# An antibody Fv against KhpA: reading the interface residue by residue

At the very end of our target sequence sits an aspartate, a charged residue with both its side chain and its backbone on offer to a binder. It belongs to KhpA, a bacterial RNA-binding protein, and it marks one edge of the site we will be looking at.

The target sequence: MKDLVEFIAKSLVDHPEEVRVDEVRRGEATVVELRVAPDDLGRVIGRQGRTARAMRNLIAAAERGGSRTILDILD

The starting antibody Fv: VH: QVQLKQSGPGLVQPGGSLSITCTVSGFSLSDYSTHWVRQSPGKGLEWLGVIYLSDSTRYNTPFTSRLSINKDNSKSQVFFKMNSLQSNDTAIYYCARAGENGISYLAYWGQGTLVTVSA VL: DIQMTQSPVILSVSPGERVSFSCRASQSINDKLHWYQQRTNGSPRLLIKYADDLESGIPSRFSGSGSGTDFTLSINSVESEDIADYYCQQSIRSPYTFGAGTKLELK

Predicted starting complex, target first:
Amino acid sequence: MKDLVEFIAKSLVDHPEEVRVDEVRRGEATVVELRVAPDDLGRVIGRQGRTARAMRNLIAAAERGGSRTILDILD
Amino acid sequence: QVQLKQSGPGLVQPGGSLSITCTVSGFSLSDYSTHWVRQSPGKGLEWLGVIYLSDSTRYNTPFTSRLSINKDNSKSQVFFKMNSLQSNDTAIYYCARAGENGISYLAYWGQGTLVTVSA
Amino acid sequence: DIQMTQSPVILSVSPGERVSFSCRASQSINDKLHWYQQRTNGSPRLLIKYADDLESGIPSRFSGSGSGTDFTLSINSVESEDIADYYCQQSIRSPYTFGAGTKLELK
Repeated sequence: MKDLVEFIAKSLVDHPEEVRVDEVRRGEATVVELRVAPDDLGRVIGRQGRTARAMRNLIAAAERGGSRTILDILD
Repeated sequence: QVQLKQSGPGLVQPGGSLSITCTVSGFSLSDYSTHWVRQSPGKGLEWLGVIYLSDSTRYNTPFTSRLSINKDNSKSQVFFKMNSLQSNDTAIYYCARAGENGISYLAYWGQGTLVTVSA
Repeated sequence: DIQMTQSPVILSVSPGERVSFSCRASQSINDKLHWYQQRTNGSPRLLIKYADDLESGIPSRFSGSGSGTDFTLSINSVESEDIADYYCQQSIRSPYTFGAGTKLELK
């Protein structure tokens, strides 16, 4: 999941070199933390949050039958 | 269904510390970030900080040296602590649940905690 | 920091009238603008997210518009329960900032 999130985020932003993705285990779930340059946060969230929602839907589809993954978009 | 309930009001001496517990129900702290906002006559609504799903935090710059936000997901509790209060810290302090997916509109708010700092 | 400017400070209207609240950001915030209502002795209540997306449970007389730097909240027929303070908030960049508010009162 980390690599998928990193790939998508780098494709969306103006500063791909500032994209940071970390995985943190929280009980039975994995939290993927995404950080981007301050000026890029809006690109990752998208209009009405549609991009962020799409990323979460893709993660949910990719992990069917696996452990729960939560995308956490940090600023 | 969604509720954020805050511990009661505080009277704090100058230089003292403030602790507020925000107890949530109707959602999981592992699914939504929690923000803290205060409201004062002088500065209106002022964002203080956030605790993310992973326990990572971000604080508004003026508060970084004296603000600490923690949580316990199993108890559905978020803990707000601020040190070195002065008279201009008198305000109503709110915890608020963010929207889904890391988006920082504040969908649900606690009832507020009045904090008075007086000599 | 992004400064949010609301105008006017006070709106006085008669019941049933249409009213509009103005919010201006000091730089573009795209659609990351949210509106809150706060009644006397109450907590803020989310009305509109993303400039024009009405929050579930909010009456349809409320609407929002705008993008970039200029945003408007409208009530198409004011009711007595709408007496409150109204705030805008940007969420494109921390620190998230609020306007100073507009007070709605009835004549």

All the structures here were computed, and each change in binding is a model's prediction of how good that variant's interface is, not a measurement. Numbering runs sequentially along each chain rather than by an antibody scheme. Binder residues carry HC or LC, for heavy or light chain, and all other numbered residues are the target's.

In the starting model, that aspartate, Asp75, was met by HC Tyr52, HC Arg58 and LC Tyr96. The first two heavy-chain loops lay against the target's strands, while CDR-H3 reached helical residues Ile45, Arg53 and Arg56. The light chain faced the loop from Gly46 to Gly49.

## The target loop and the strand face

The first trial was LC p.Asp31Ser, and predicted binding was reduced. LC Asp31, in CDR-L1, had rested against Arg47 and hydrogen-bonded to the backbone of Gln48. With serine, the model could not place the binder confidently. A carboxylate plausibly suits this positively charged loop better than a short, neutral hydroxyl.

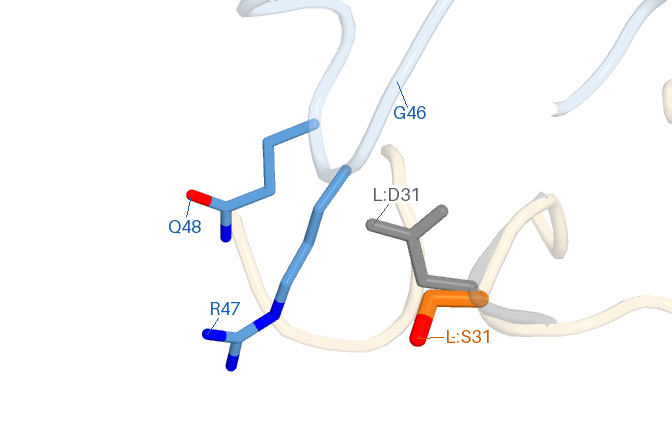
LC p.Asp31Ser, laid onto the earlier pose, beside Gly46, Arg47 and Gln48, with the old side chain gray, the new one orange and target residues blue. Here and below, any dashes link polar atoms that lie close in one sampled model; some don't hold up in repeat predictions, and the text doesn't count them.

With HC p.Ser30Ile, computed binding went up. The serine in CDR-H1 had only grazed Arg68 and Ile70, whereas isoleucine packed against Arg26, Val31 and Ile70. A branched hydrocarbon probably covers this largely nonpolar patch of the strands in a way serine cannot. This variant became the best design so far.

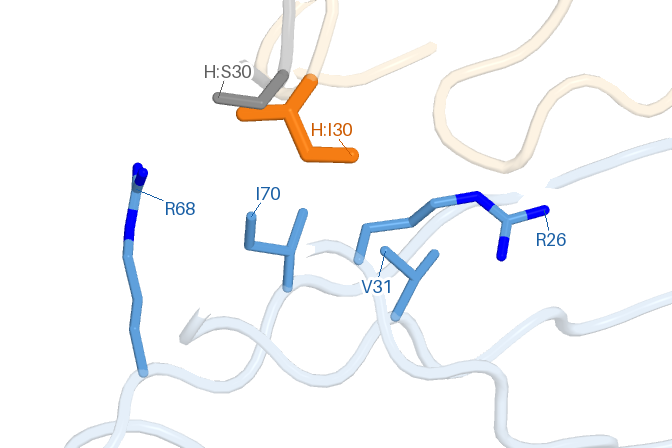
HC p.Ser30Ile with target Arg26, Val31, Arg68 and Ile70.

## The helix and the neighbouring loop

HC p.Asn101His left predicted binding essentially unchanged. In the best design so far, this CDR-H3 asparagine made only glancing contact with Arg56. Histidine lay against Ala52 and Arg56 and hydrogen-bonded to the arginine, yet the added contact brought no clear benefit, and the asparagine stayed.

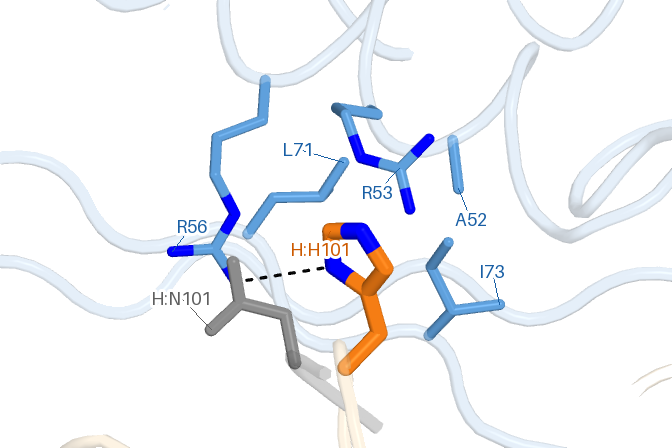
HC p.Asn101His with target Ala52, Arg53, Arg56, Leu71 and Ile73.

Back on the light chain, LC p.Asp31Gly was predicted to bind far more weakly. Glycine has no side chain to stand in for the aspartate's contacts with Arg47 and the Gln48 backbone, and no reliable pose emerged. It may also loosen CDR-L1, which could explain why it fared worse than serine.

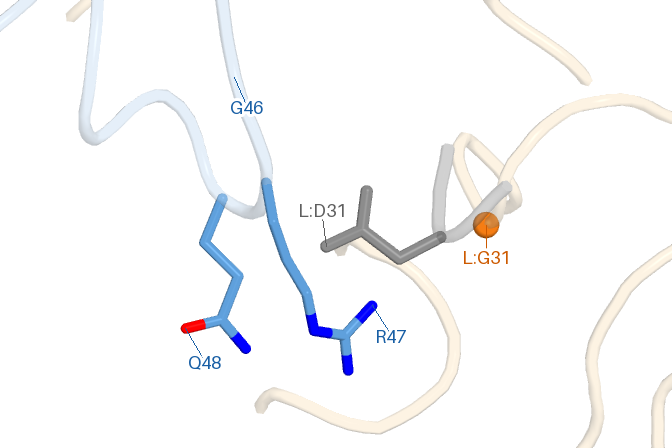
LC p.Asp31Gly with target Gly46, Arg47 and Gln48.

## Around Asp75 and Gln48

The substitution HC p.Tyr52Leu was predicted to be strongly deleterious. The CDR-H2 tyrosine had packed on Leu74 and hydrogen-bonded to Asp75, and leucine kept only the packing. Nearby, HC Ser54 lost contact with Val31 and HC Ser56 lost its bond to Glu33, although HC Ile103 picked up Leu41 and Asp75. Hydrophobic contact alone was apparently not enough here.

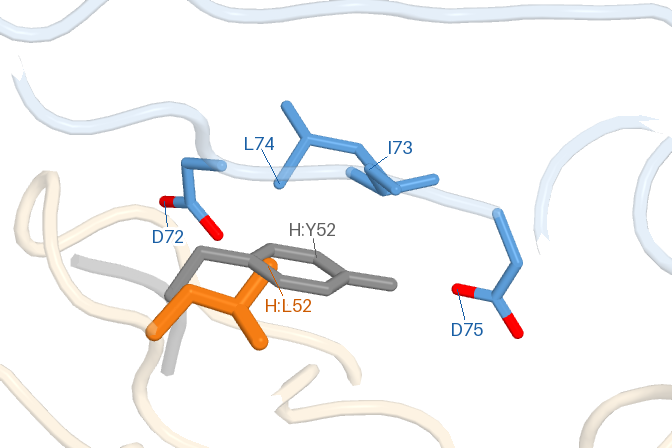
HC p.Tyr52Leu with target Asp72, Ile73, Leu74 and Asp75.

Computed binding also fell steeply with HC p.Tyr52Asp. The complex was too uncertain to read contacts from, but we can reason from the chemistry. Aspartate gives up the ring that covered Leu74 and brings a negative charge close to Asp72 and Asp75, where repulsion is likely.

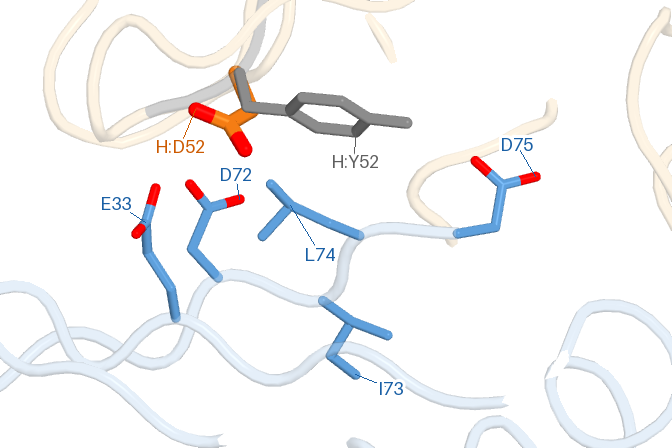
HC p.Tyr52Asp, laid onto the earlier pose, with target Glu33, Asp72, Leu74 and Asp75.

In CDR-L2, LC p.Asp52Ala was predicted to bind worse. The aspartate had hydrogen-bonded to Gln48, while alanine made no lasting contact with the target. A methyl group cannot accept a hydrogen bond, so losing that polar link is the simplest explanation.

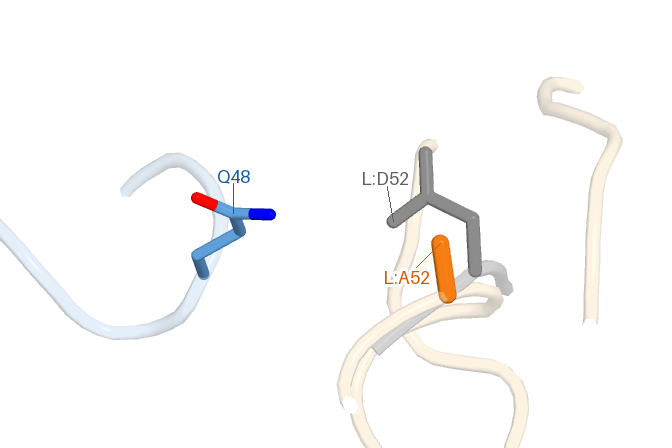
LC p.Asp52Ala with target Gln48.

Predicted binding was reduced by HC p.Tyr52Arg, though less severely than by leucine or aspartate. Arginine packed on Asp72 and Leu74 and replaced the tyrosine's hydrogen bond with a salt bridge to Asp75. But HC Leu53 lost its packing and backbone bond to Asp72, and HC Ile30 came away from Ile70. The charge suited the site, while the shape seemingly unsettled its neighbours. Tyrosine was kept.

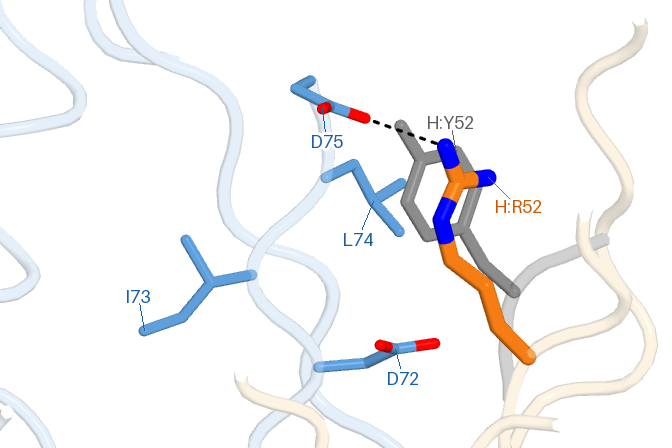
HC p.Tyr52Arg with target Asp72, Ile73, Leu74 and Asp75.

## The helical surface at Ile45 and Arg56

LC p.Lys32Phe was predicted to bind more tightly. The CDR-L1 lysine had lain against Ile45 and hydrogen-bonded to the backbone of Gly46. Phenylalanine gave up that bond and packed on Gly42, Ile45 and Gly46. Glycines leave the backbone exposed, and this shallow surface beside an isoleucine probably suits a nonpolar group better than a charged one. The phenylalanine joined HC Ile30 in the best design so far.

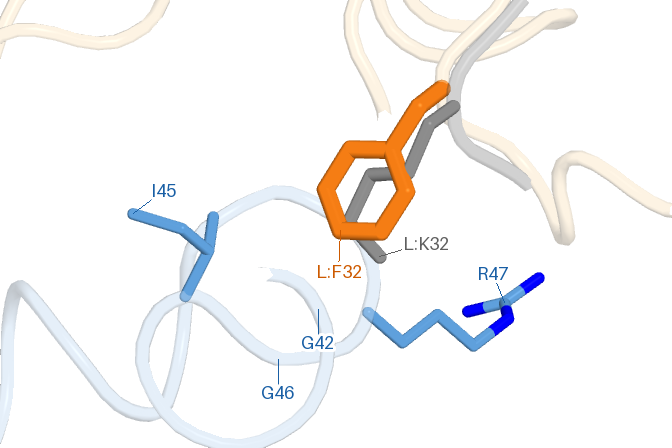
LC p.Lys32Phe with target Gly42, Ile45, Gly46 and Arg47.

The next trial, HC p.Asn101Phe, was predicted to be neutral. Where asparagine had hydrogen-bonded to Arg56, phenylalanine packed on Ala52, Arg53, Arg56 and Ile73, and its backbone bonded to that of Ile73. Among other shifts, HC Glu100 gained a salt bridge to Arg56, while HC Ser54 lost its bonds to Asp72 and LC Tyr50 left Gly49. Gains and losses may have cancelled, and the substitution was not kept.

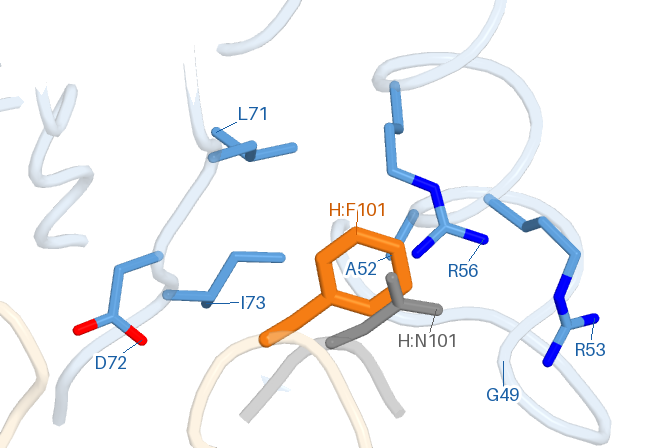
HC p.Asn101Phe with target Ala52, Arg53, Arg56 and Ile73 among the surrounding residues.

## The tips of CDR-H2 and CDR-H3

With HC p.Ser54Gln, computed binding went down sharply. Serine had nestled against Val31 and Glu33, hydrogen-bonding to Glu33 and Asp72 and using its backbone to bond with Arg26 and Asp72. Glutamine packed on Val24 and Glu33 but, of those hydrogen bonds, retained only the backbone link to Asp72. A new salt bridge from LC Asp31 to Arg47 did not compensate. The longer side chain was probably too big for this spot.

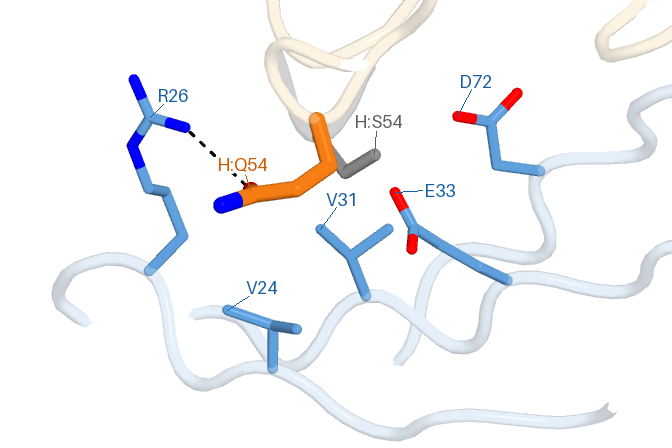
HC p.Ser54Gln with target Val24, Arg26, Val31, Glu33 and Asp72.

HC p.Gly102Asp was predicted to bind much worse. The glycine had scarcely met Arg56, and the variant gave no trustworthy pose, so contacts do not explain the result. CDR-H3 may need glycine's backbone freedom here, or may have no room for a charged side chain.

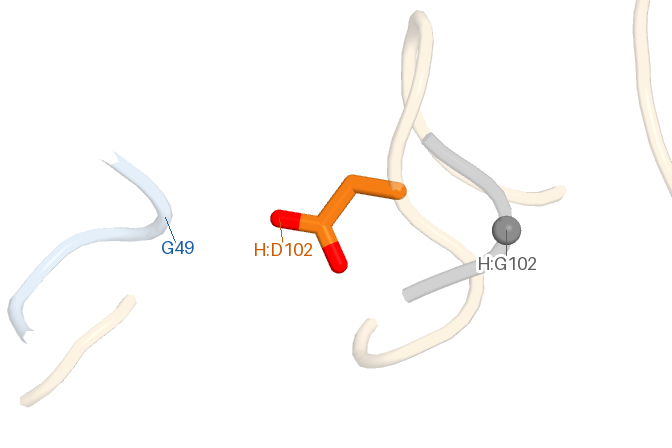
HC p.Gly102Asp, laid onto the earlier pose, with target Gly49.

One position earlier, HC p.Asn101Asp made no real difference to predicted binding. The asparagine's hydrogen bond to Arg56 gave way to one made through the binder's backbone, and no salt bridge appeared despite the opposite charges. With histidine, phenylalanine and aspartate all tolerated, this side chain seemed to matter little. Asparagine remained.

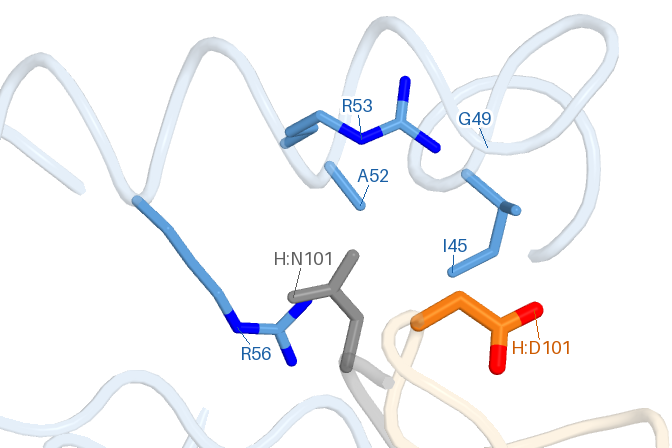
HC p.Asn101Asp with target Ile45, Gly49, Ala52, Arg53 and Arg56.

## The patches at Ile45 and Val31

LC p.Phe32Tyr greatly reduced predicted binding. Tyrosine still packed on Gly42 and Ile45, and it hydrogen-bonded to the backbones of Gly42 and Gly46. However, LC Asp31 traded its packing on Arg47 and its bond to Gln48 for a salt bridge with Arg47, and LC Tyr50 lost Gly49. Accommodating the extra hydroxyl may have shifted the light chain against the target loop.

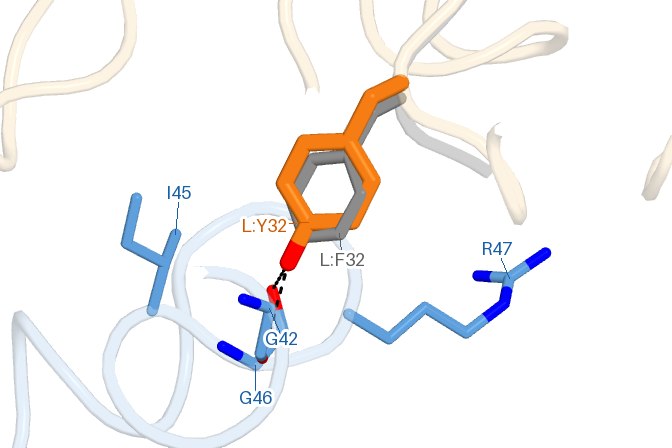
LC p.Phe32Tyr with target Gly42, Ile45, Gly46 and Arg47.

For HC p.Ile30Gln, the prediction was far weaker binding. Isoleucine's packing on Arg26, Val31 and Ile70 dwindled to fleeting contact with Arg26, Arg68 and Ile70. Glutamine has length enough, so the comparison suggests that this patch favors nonpolar bulk over mere reach.

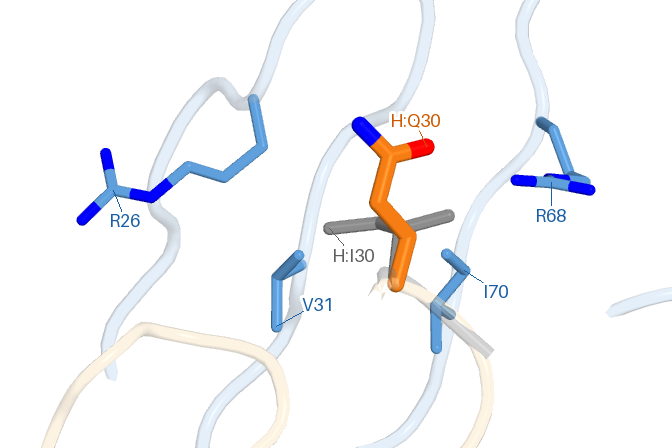
HC p.Ile30Gln with target Arg26, Val31, Arg68 and Ile70.

HC p.Ser54Ala improved predicted binding. Alanine gave up the serine's hydrogen bonds to Glu33 and Asp72, kept the backbone bond to Arg26, and packed on Val24 and Val31. HC Leu53 also reached Val31, while HC Tyr52 gained packing on Asp72 and moved its hydrogen bond to the backbone of Asp75. Taken with glutamine, this suggests that a small, nonpolar group fits best beside the valines. Alanine was carried into the best design so far.

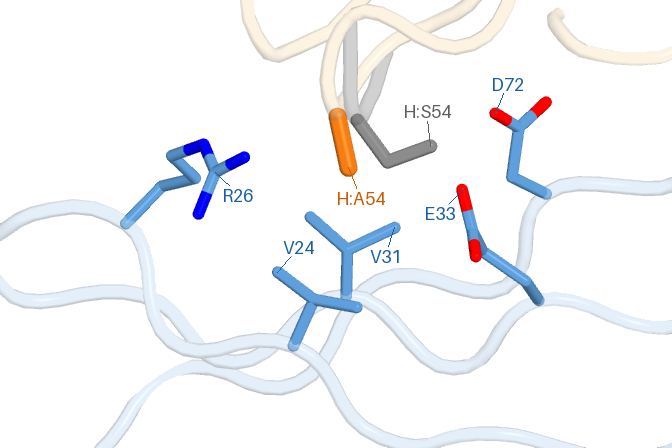
HC p.Ser54Ala with target Val24, Arg26, Val31, Glu33 and Asp72.

## The light chain along the helix

In CDR-L3, LC p.Ser91Arg left computed binding about where it was. Serine had only brushed Leu41, and arginine found no stable partner on the target. Elsewhere, changes included a new salt bridge from HC Arg58 to Asp75 and the loss of HC Asn101's bond to the Leu71 backbone. The position appeared peripheral, and serine was retained.

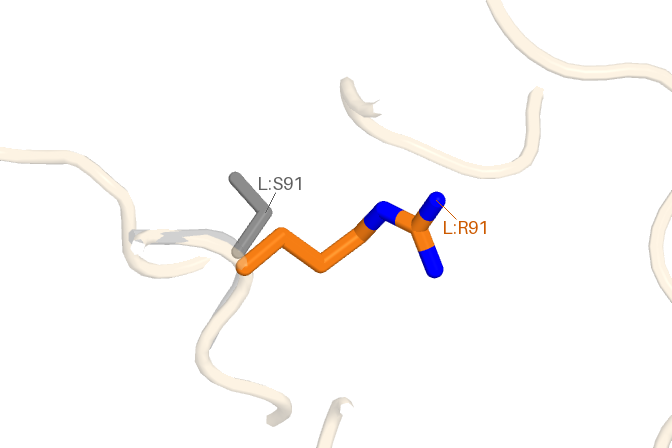
LC p.Ser91Arg, with no target residue near enough to be drawn.

LC p.Phe32Leu was predicted to bind about as well as the best design so far. Phenylalanine had covered Gly42 and Ile45, whereas leucine packed on Ile45 alone. HC Glu100 lost its salt bridge to Arg53 and HC Asn101 its bond to Leu71, without evident cost. Nonpolar contact with Ile45 thus seemed to matter more than an aromatic ring. Phenylalanine stayed.

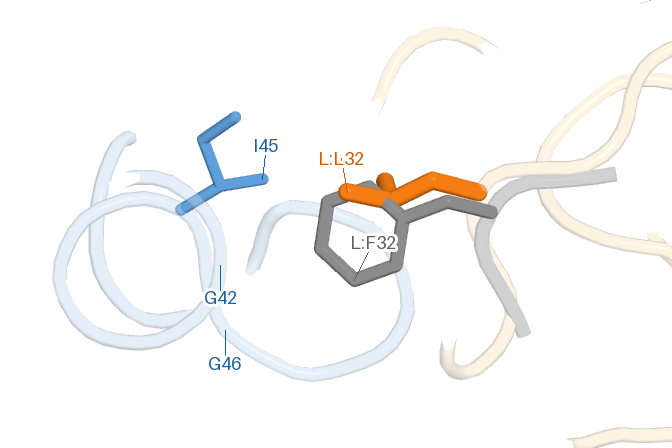
LC p.Phe32Leu with target Gly42, Ile45 and Gly46.

## The whole interface

The best design overall carried HC p.Ser30Ile + HC p.Ser54Ala + LC p.Lys32Phe. It was predicted to bind far better than the starting Fv, with a confidently modelled interface.

Its sequence: VH: QVQLKQSGPGLVQPGGSLSITCTVSGFSLIDYSTHWVRQSPGKGLEWLGVIYLADSTRYNTPFTSRLSINKDNSKSQVFFKMNSLQSNDTAIYYCARAGENGISYLAYWGQGTLVTVSA VL: DIQMTQSPVILSVSPGERVSFSCRASQSINDFLHWYQQRTNGSPRLLIKYADDLESGIPSRFSGSGSGTDFTLSINSVESEDIADYYCQQSIRSPYTFGAGTKLELK

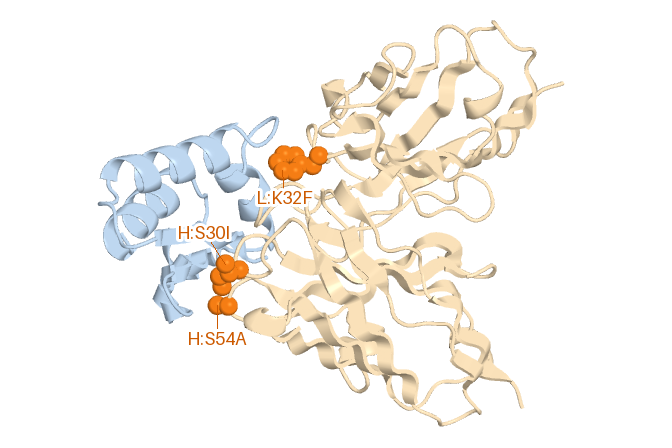
The final complex, with the target pale blue, the binder pale orange and the side chains that differ from the start as orange spheres.

So what does this target want from a binder? The predictions favor nonpolar side chains of the proper size on its hydrophobic patches. That means isoleucine at HC 30 against Val31 and Ile70, a small alanine at HC 54 beside Val24 and Val31, and phenylalanine or leucine at LC 32 over Ile45.

They also favor keeping tyrosine at HC 52, where it covers Leu74 and bonds to Asp75, aspartates at LC 31 and LC 52 facing Arg47 and Gln48, and glycine at HC 102. Salt bridges from HC Asp31, HC Asp55, HC Glu100 and LC Arg93 to the target's Arg68, Arg26, Arg53 and Asp39 rounded out the modelled interface, although those positions were never varied. HC 101 and LC 91 tolerated what was tried without gaining from it.

The predictions argue against glutamine at HC 30 or HC 54, tyrosine at LC 32, and aspartate at HC 52 or HC 102. They also warn against trusting a new hydrogen bond or salt bridge for its own sake, since here such bonds sometimes came at the expense of the neighbouring residues' fit.